Designing a minibinder against a Bet v I family protein

The target is a Bet v I/Major latex protein domain-containing protein from Selaginella moellendorffii. Its site centres on a glycine-rich loop, flanked by strands, other loops and a helix.

Target sequence: MVAGSVATELQIKVPLERVWKAIKDSNNMFPKALPDAFTSVQTVEGDGKVGSVRLVHFGPGTYAKEKLESLDESNHSVVLSTIEGGPIGSLFSSQTATISLKPVEDSGTKVTWSIAYDSLVEDPPLDRMKGNAEKIMRGVEAYLLSNKDYTE

The starting binder, 65 residues in three helices: SIEELFEIMKDIIVKNDLSDDEKRSILRFFERAVEEARERGEDSEELDKIEQKFINLVYFYLGGP

A model of the two together, with the target as the first chain:
Amino acid sequence: MVAGSVATELQIKVPLERVWKAIKDSNNMFPKALPDAFTSVQTVEGDGKVGSVRLVHFGPGTYAKEKLESLDESNHSVVLSTIEGGPIGSLFSSQTATISLKPVEDSGTKVTWSIAYDSLVEDPPLDRMKGNAEKIMRGVEAYLLSNKDYTE
Amino acid sequence: SIEELFEIMKDIIVKNDLSDDEKRSILRFFERAVEEARERGEDSEELDKIEQKFINLVYFYLGGP
Repeated sequence: MVAGSVATELQIKVPLERVWKAIKDSNNMFPKALPDAFTSVQTVEGDGKVGSVRLVHFGPGTYAKEKLESLDESNHSVVLSTIEGGPIGSLFSSQTATISLKPVEDSGTKVTWSIAYDSLVEDPPLDRMKGNAEKIMRGVEAYLLSNKDYTE
Repeated sequence: SIEELFEIMKDIIVKNDLSDDEKRSILRFFERAVEEARERGEDSEELDKIEQKFINLVYFYLGGP
């Protein structure tokens, strides 16, 4: 097993507080923003607060269970670990994602999506992991720009 | 064993730039091997677990989130 991390940064053309509201409601938001990628996202243990576990169903009948490890309102940062499904048990023995938001001058948001992992393989697919994160956030950006959700 | 086949086929997926059709063919071969093991009386619960892990792995490489 080899511990490692990978991160990507992108800027999206949506104000920080709106992106933050959307991320906090991602159970409802992701299936709306990326319906081809997310069939459903539902809390299955707990009440949706830190420590809760959600079941994420993907389009082709695959899934992941994710635990909400932390939610930091003041730093606009959320940490989720994949505890089952996805690449767990094949590529990684553990995987934890952190999404952090910072404002940029043009009323946009800089998104940093980092993934910490313990690898079961010599060459984990880091570029694919970064690309998936970027694709998700571009879909979220497109959704927010085309809709009025999370404006208040 | 199914565990050995899992590791062999995982290495093939991880170490090669396979087409989507090749990845789907690998999945079908693994699913067939699991069913044959089930017919020989191997523990169905353990077989389901390893098969689900392989399904998740293949779809990760097919561009799943």

The binder's first and third helices meet the target's G85 to L91 loop. Every structure and effect here comes from computer prediction, and none has been checked by experiment. Each design is compared with its parent, the best design so far.

1. What do K10R and Y61W do to the starting binder? Predicted affinity decreases, and the parent stays. Arginine keeps lysine's hydrogen bond to the backbone of target S90. But where tyrosine lay against target L91 and P125, tryptophan meets target F58 in a shifted pose, so the larger ring may not fit the old location.

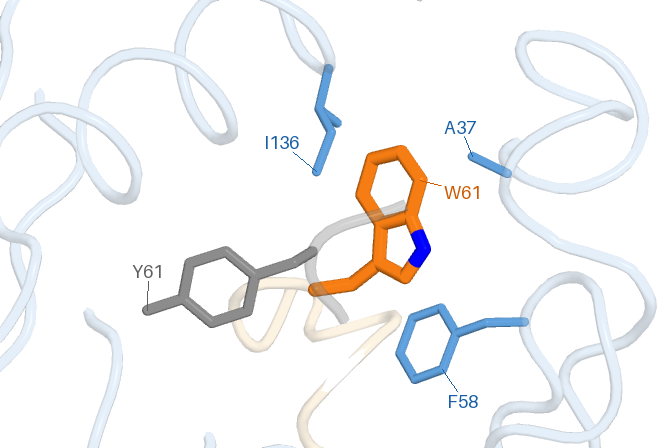
Y61W, with the old side chain gray, the new one orange, and target A37, F58 and I136 blue. In every panel, a dashed line is a polar contact in that particular model; the text counts only contacts that most of the models share.

2. What about K53V with L57Y? This design is far less likely to bind, by the model. In the parent, K53 rests on target G89, and L57 on target S90 and L91. The variant cannot be placed reliably, perhaps because tyrosine crowds that loop.

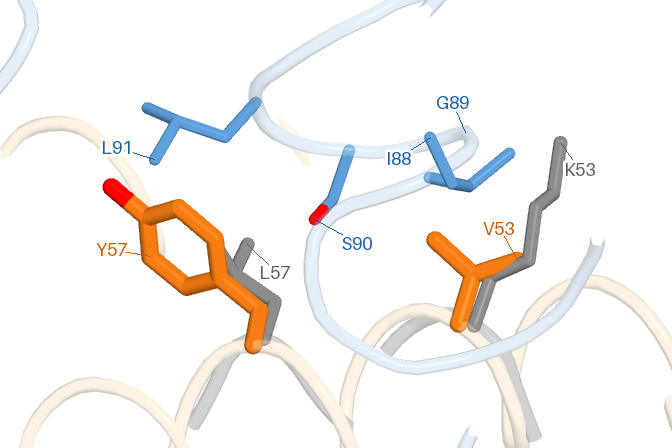
L57Y and K53V beside target I88, G89, S90 and L91.

3. How do F6A, L57F and F60W fare together? Predicted affinity drops sharply, and the binding arrangement becomes uncertain. Alanine removes a ring that touched target S90, while the other replacements enlarge side chains that met target L91. Either lost packing or crowding could be responsible.

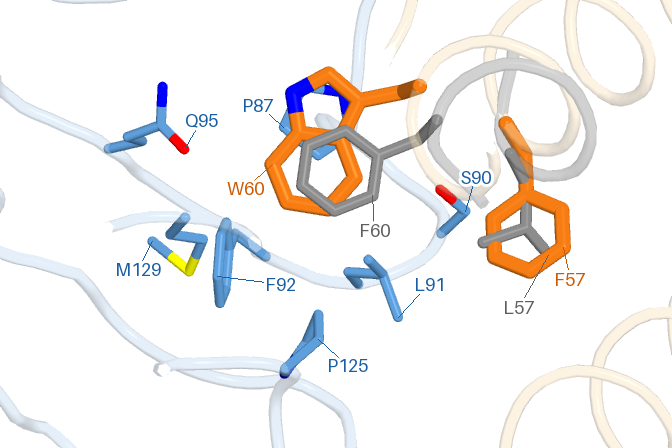
F60W and L57F with target P87, S90, L91 and P125.

4. What follows from L57V with G63R? We expect a weaker binder. The pose shifts, and valine reaches target L91 but no longer S90, suggesting it is too short. The new arginine only grazes target F58 and N132.

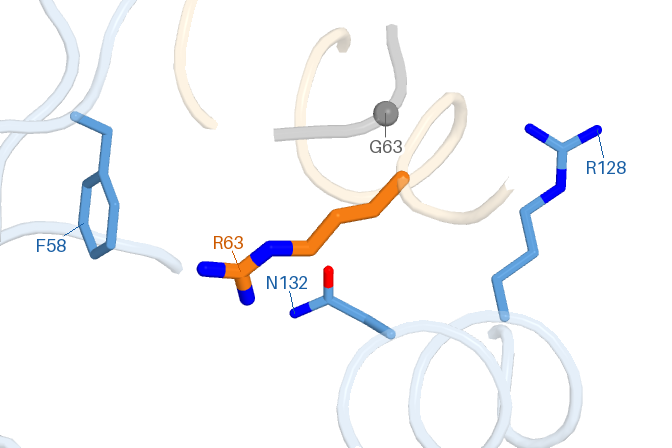
G63R with target F58, R128 and N132.

5. And L57I with F60T? The model makes binding much less likely and offers no dependable pose. The parent's F60 lies across target P87, L91, P125 and R128, a surface that small, polar threonine probably covers poorly, though isoleucine may share the blame.

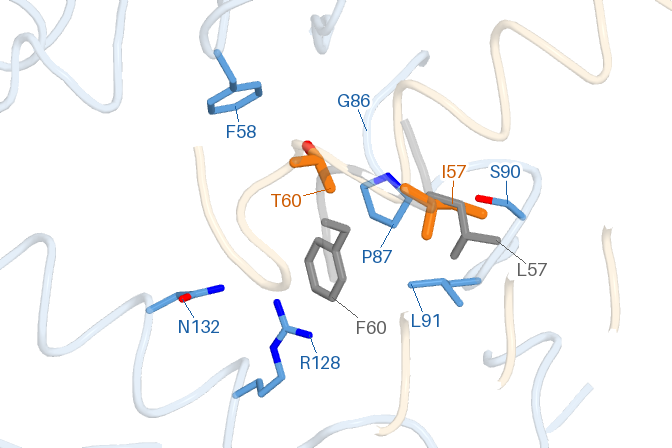
F60T and L57I with target P87, S90, L91 and R128.

6. What happens when K10R comes with P65N? Predicted affinity increases, and this design becomes the parent. R10 retains lysine's contacts with target S90 and also reaches target V121. Residue 65 moves from target A37, F38 and F58 to R128, while binder G64 loses a hydrogen bond to target N132. Arginine's reach may help, but neither replacement is tested alone.

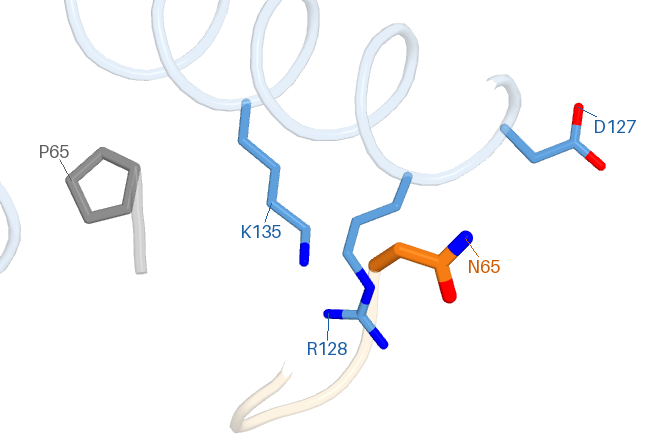
P65N with target D127, R128 and K135.

7. Where do F60L and N65E take us? Predicted affinity is about unchanged, so the parent stands. Leucine keeps only the contact with target P87, and glutamate finds no lasting partner where asparagine met target R128. Apparently position 60 can manage without an aromatic ring.

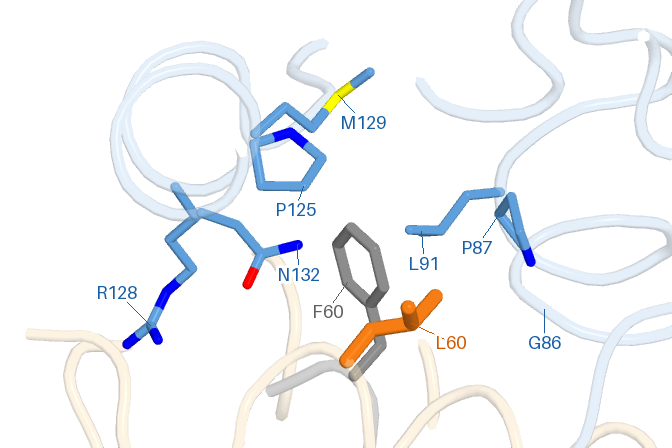
F60L with target P87, L91, P125 and R128.

8. What comes of Q52S with K53I? The design is expected to be a stronger binder, and both replacements carry forward. Serine gives up glutamine's hydrogen bond to the backbone of target G61, while isoleucine covers target S90 as well as G89. Binder N56 gains a hydrogen bond to the backbone of target Y63, and binder F60 reaches target M129. The helix may be settling closer.

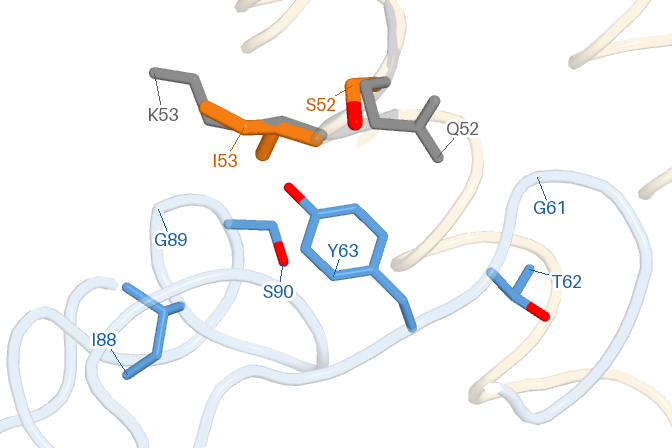
K53I and Q52S with target G61, Y63, G89 and S90.

9. How about N56Y with N65G? Predicted affinity falls steeply, leaving no trustworthy pose. Binder N65 only skimmed target R128, so suspicion falls on position 56. Its compact amide bonded to target Y63 and nestled against G85 and G86, where a ring may not fit.

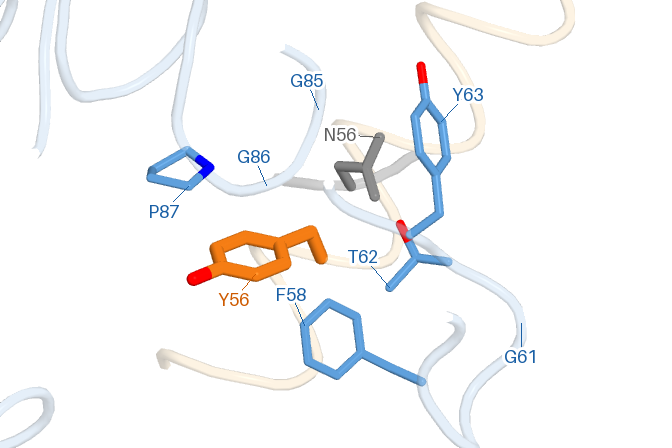
N56Y with target Y63, G85, G86 and P87.

10. What if we combine L57T, Y59S and Y61L? A much weaker binder is predicted. All three positions keep their partners, and threonine even hydrogen-bonds to target S90, but binder F60 loses target P125 and R128. Smaller side chains may bury less surface while touching the same neighbours.

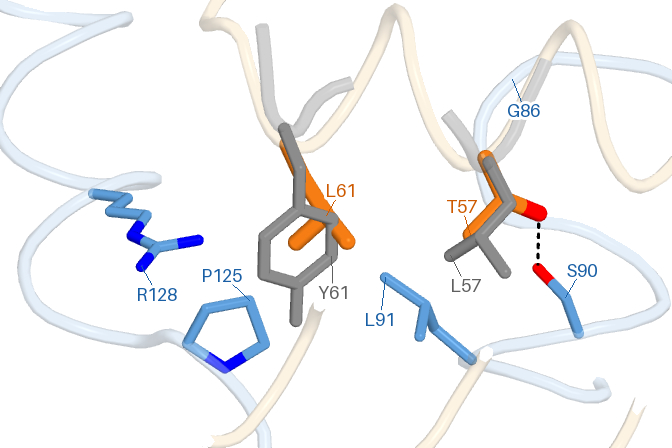
L57T and Y61L with target S90, L91, P125 and R128.

11. What is the effect of R10E with N56L? Binding becomes far less likely, by the model, which cannot settle on a placement. The parent's side chains hydrogen-bond to the target backbone at S90 and Y63. Neither glutamate nor leucine can normally donate such a bond, a plausible reason for the loss.

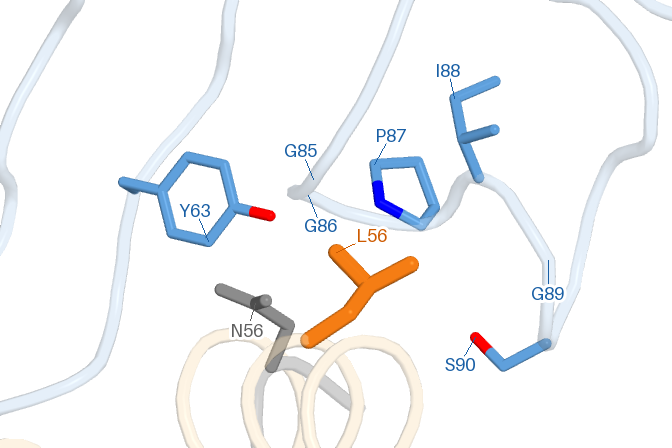
N56L, laid onto the parent's pose, with target Y63, G85 and G86.

12. How does I55N with N65E compare? Predicted affinity decreases greatly. Neither position had more than glancing contact, so local contacts explain little. The pose shifts, however: binder V14 leaves target V121, and target R128 trades contact with binder F60 for hydrogen bonds to the binder backbone around V14.

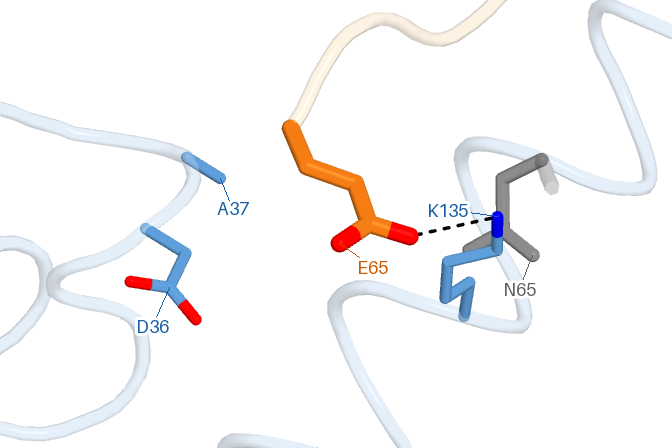
N65E with target D36, A37 and K135.

13. What would you guess for R10K with S52T? This is expected to be a far weaker binder. Lysine keeps arginine's partners, and threonine leans on target Y63. Elsewhere, binder V14 and F60 lose their packing against target V121 and R128 respectively, but the contacts do not clearly explain so large a drop.

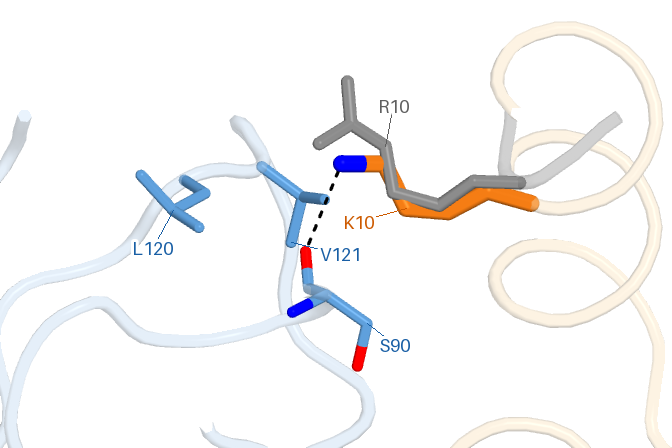
R10K with target S90, L120 and V121.

14. And for R10P, V14M and L57Y? The modelled chance of binding falls a long way, with no reliable structure to inspect. Proline cannot supply arginine's hydrogen bond to target S90 and tends to break helices. Methionine and tyrosine may also disturb the fit against target V121 and L91.

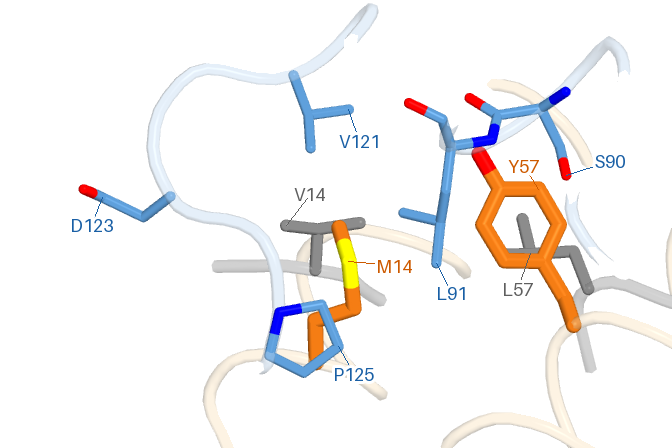
L57Y and V14M with target S90, L91, V121 and P125.

15. What do F6S and L62W bring? Predicted affinity is much lower. Serine loses the ring's contact with target S90, and binder R10 moves its hydrogen bond from target S90 to G89. Tryptophan finds no steady partner. Binder F6 may help hold the first helix in register.

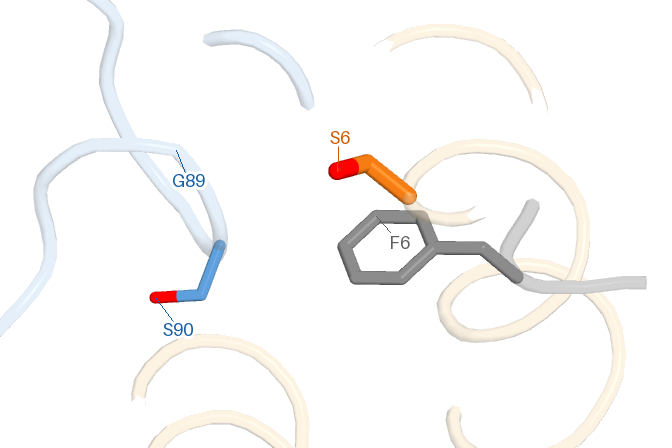
F6S with target G89 and S90.

16. How do I55S, F60S and Y61E turn out? We expect a much weaker binder. Residue 55 stays marginal, S60 loses steady contact, and E61 exchanges packing against target L91 and P125 for a salt bridge with target R128. That charge pair seemingly cannot repay the lost hydrophobic contact.

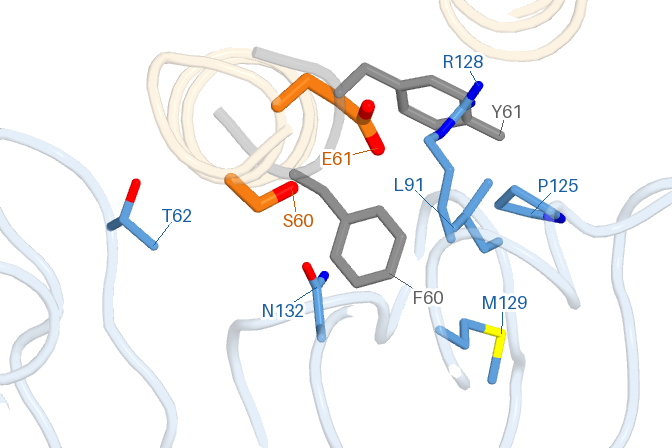
F60S and Y61E with target L91, P125, R128 and M129.

17. What about I55A, Y59H and F60I? Predicted affinity rises, giving a new parent. Alanine remains peripheral, histidine touches target F58 as well as T62, and isoleucine sits on target P87 and L91, giving up P125, R128 and M129. Binder Y61 gains packing and a backbone hydrogen bond with target R128, and binder N65 reaches target F58. Trimming these side chains may let their neighbours fit better.

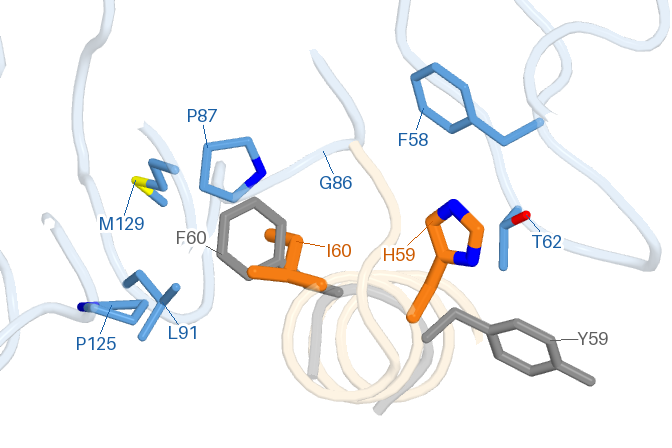
F60I and Y59H with target F58, T62, P87 and L91.

18. What happens with R10K and L57I? The design is far less likely to bind, by the model, and the parent stays. Lysine retains only its hydrogen bond to target S90, isoleucine loses target L91, and binder F6 and I53 lose their hold on that loop. Reach and branching seem to matter even when chemistry is conserved.

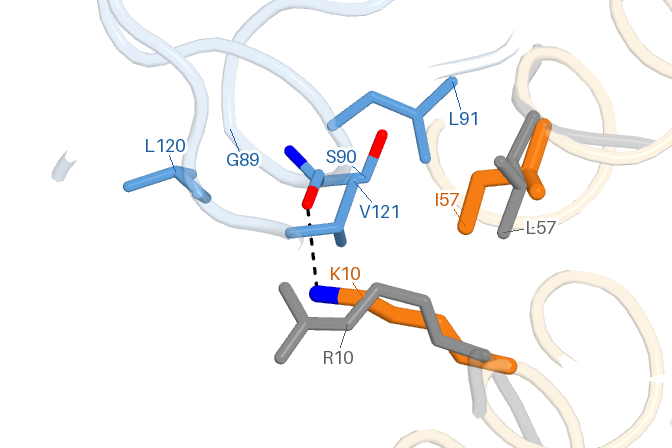
R10K and L57I with target G89, S90, L91 and V121.

The best overall is design 17, carrying K10R, Q52S, K53I, I55A, Y59H, F60I and P65N. Its interface is confidently modelled, and it is expected to be a far stronger binder than the start.

Its sequence: SIEELFEIMRDIIVKNDLSDDEKRSILRFFERAVEEARERGEDSEELDKIESIFANLVHIYLGGN

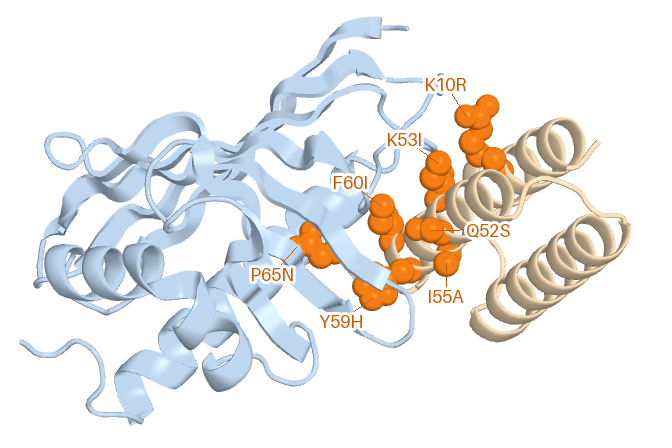
The final complex, target pale blue and binder pale orange, with side chains that differ from the start as orange spheres.

So what does this target want? The predictions favor a close fit around its G85 to L91 loop, with binder F6, I53 and L57 supplying nonpolar surface, and binder R10 and N56 hydrogen-bonding to the target backbone at S90 and Y63. They favor a hydrophobic side chain at binder position 60, not necessarily aromatic, and tyrosine at 61 against target L91, P125 and R128. At the edges, binder V14 meets target V121, a small polar S52 bonds to target Y63, and H59 lies against target F58 and T62.

The predictions argue against replacing binder L57 or N56, shrinking F6, giving up R10, or putting a small polar residue at 60. Because every design changes several residues at once, these preferences are inferences from combinations.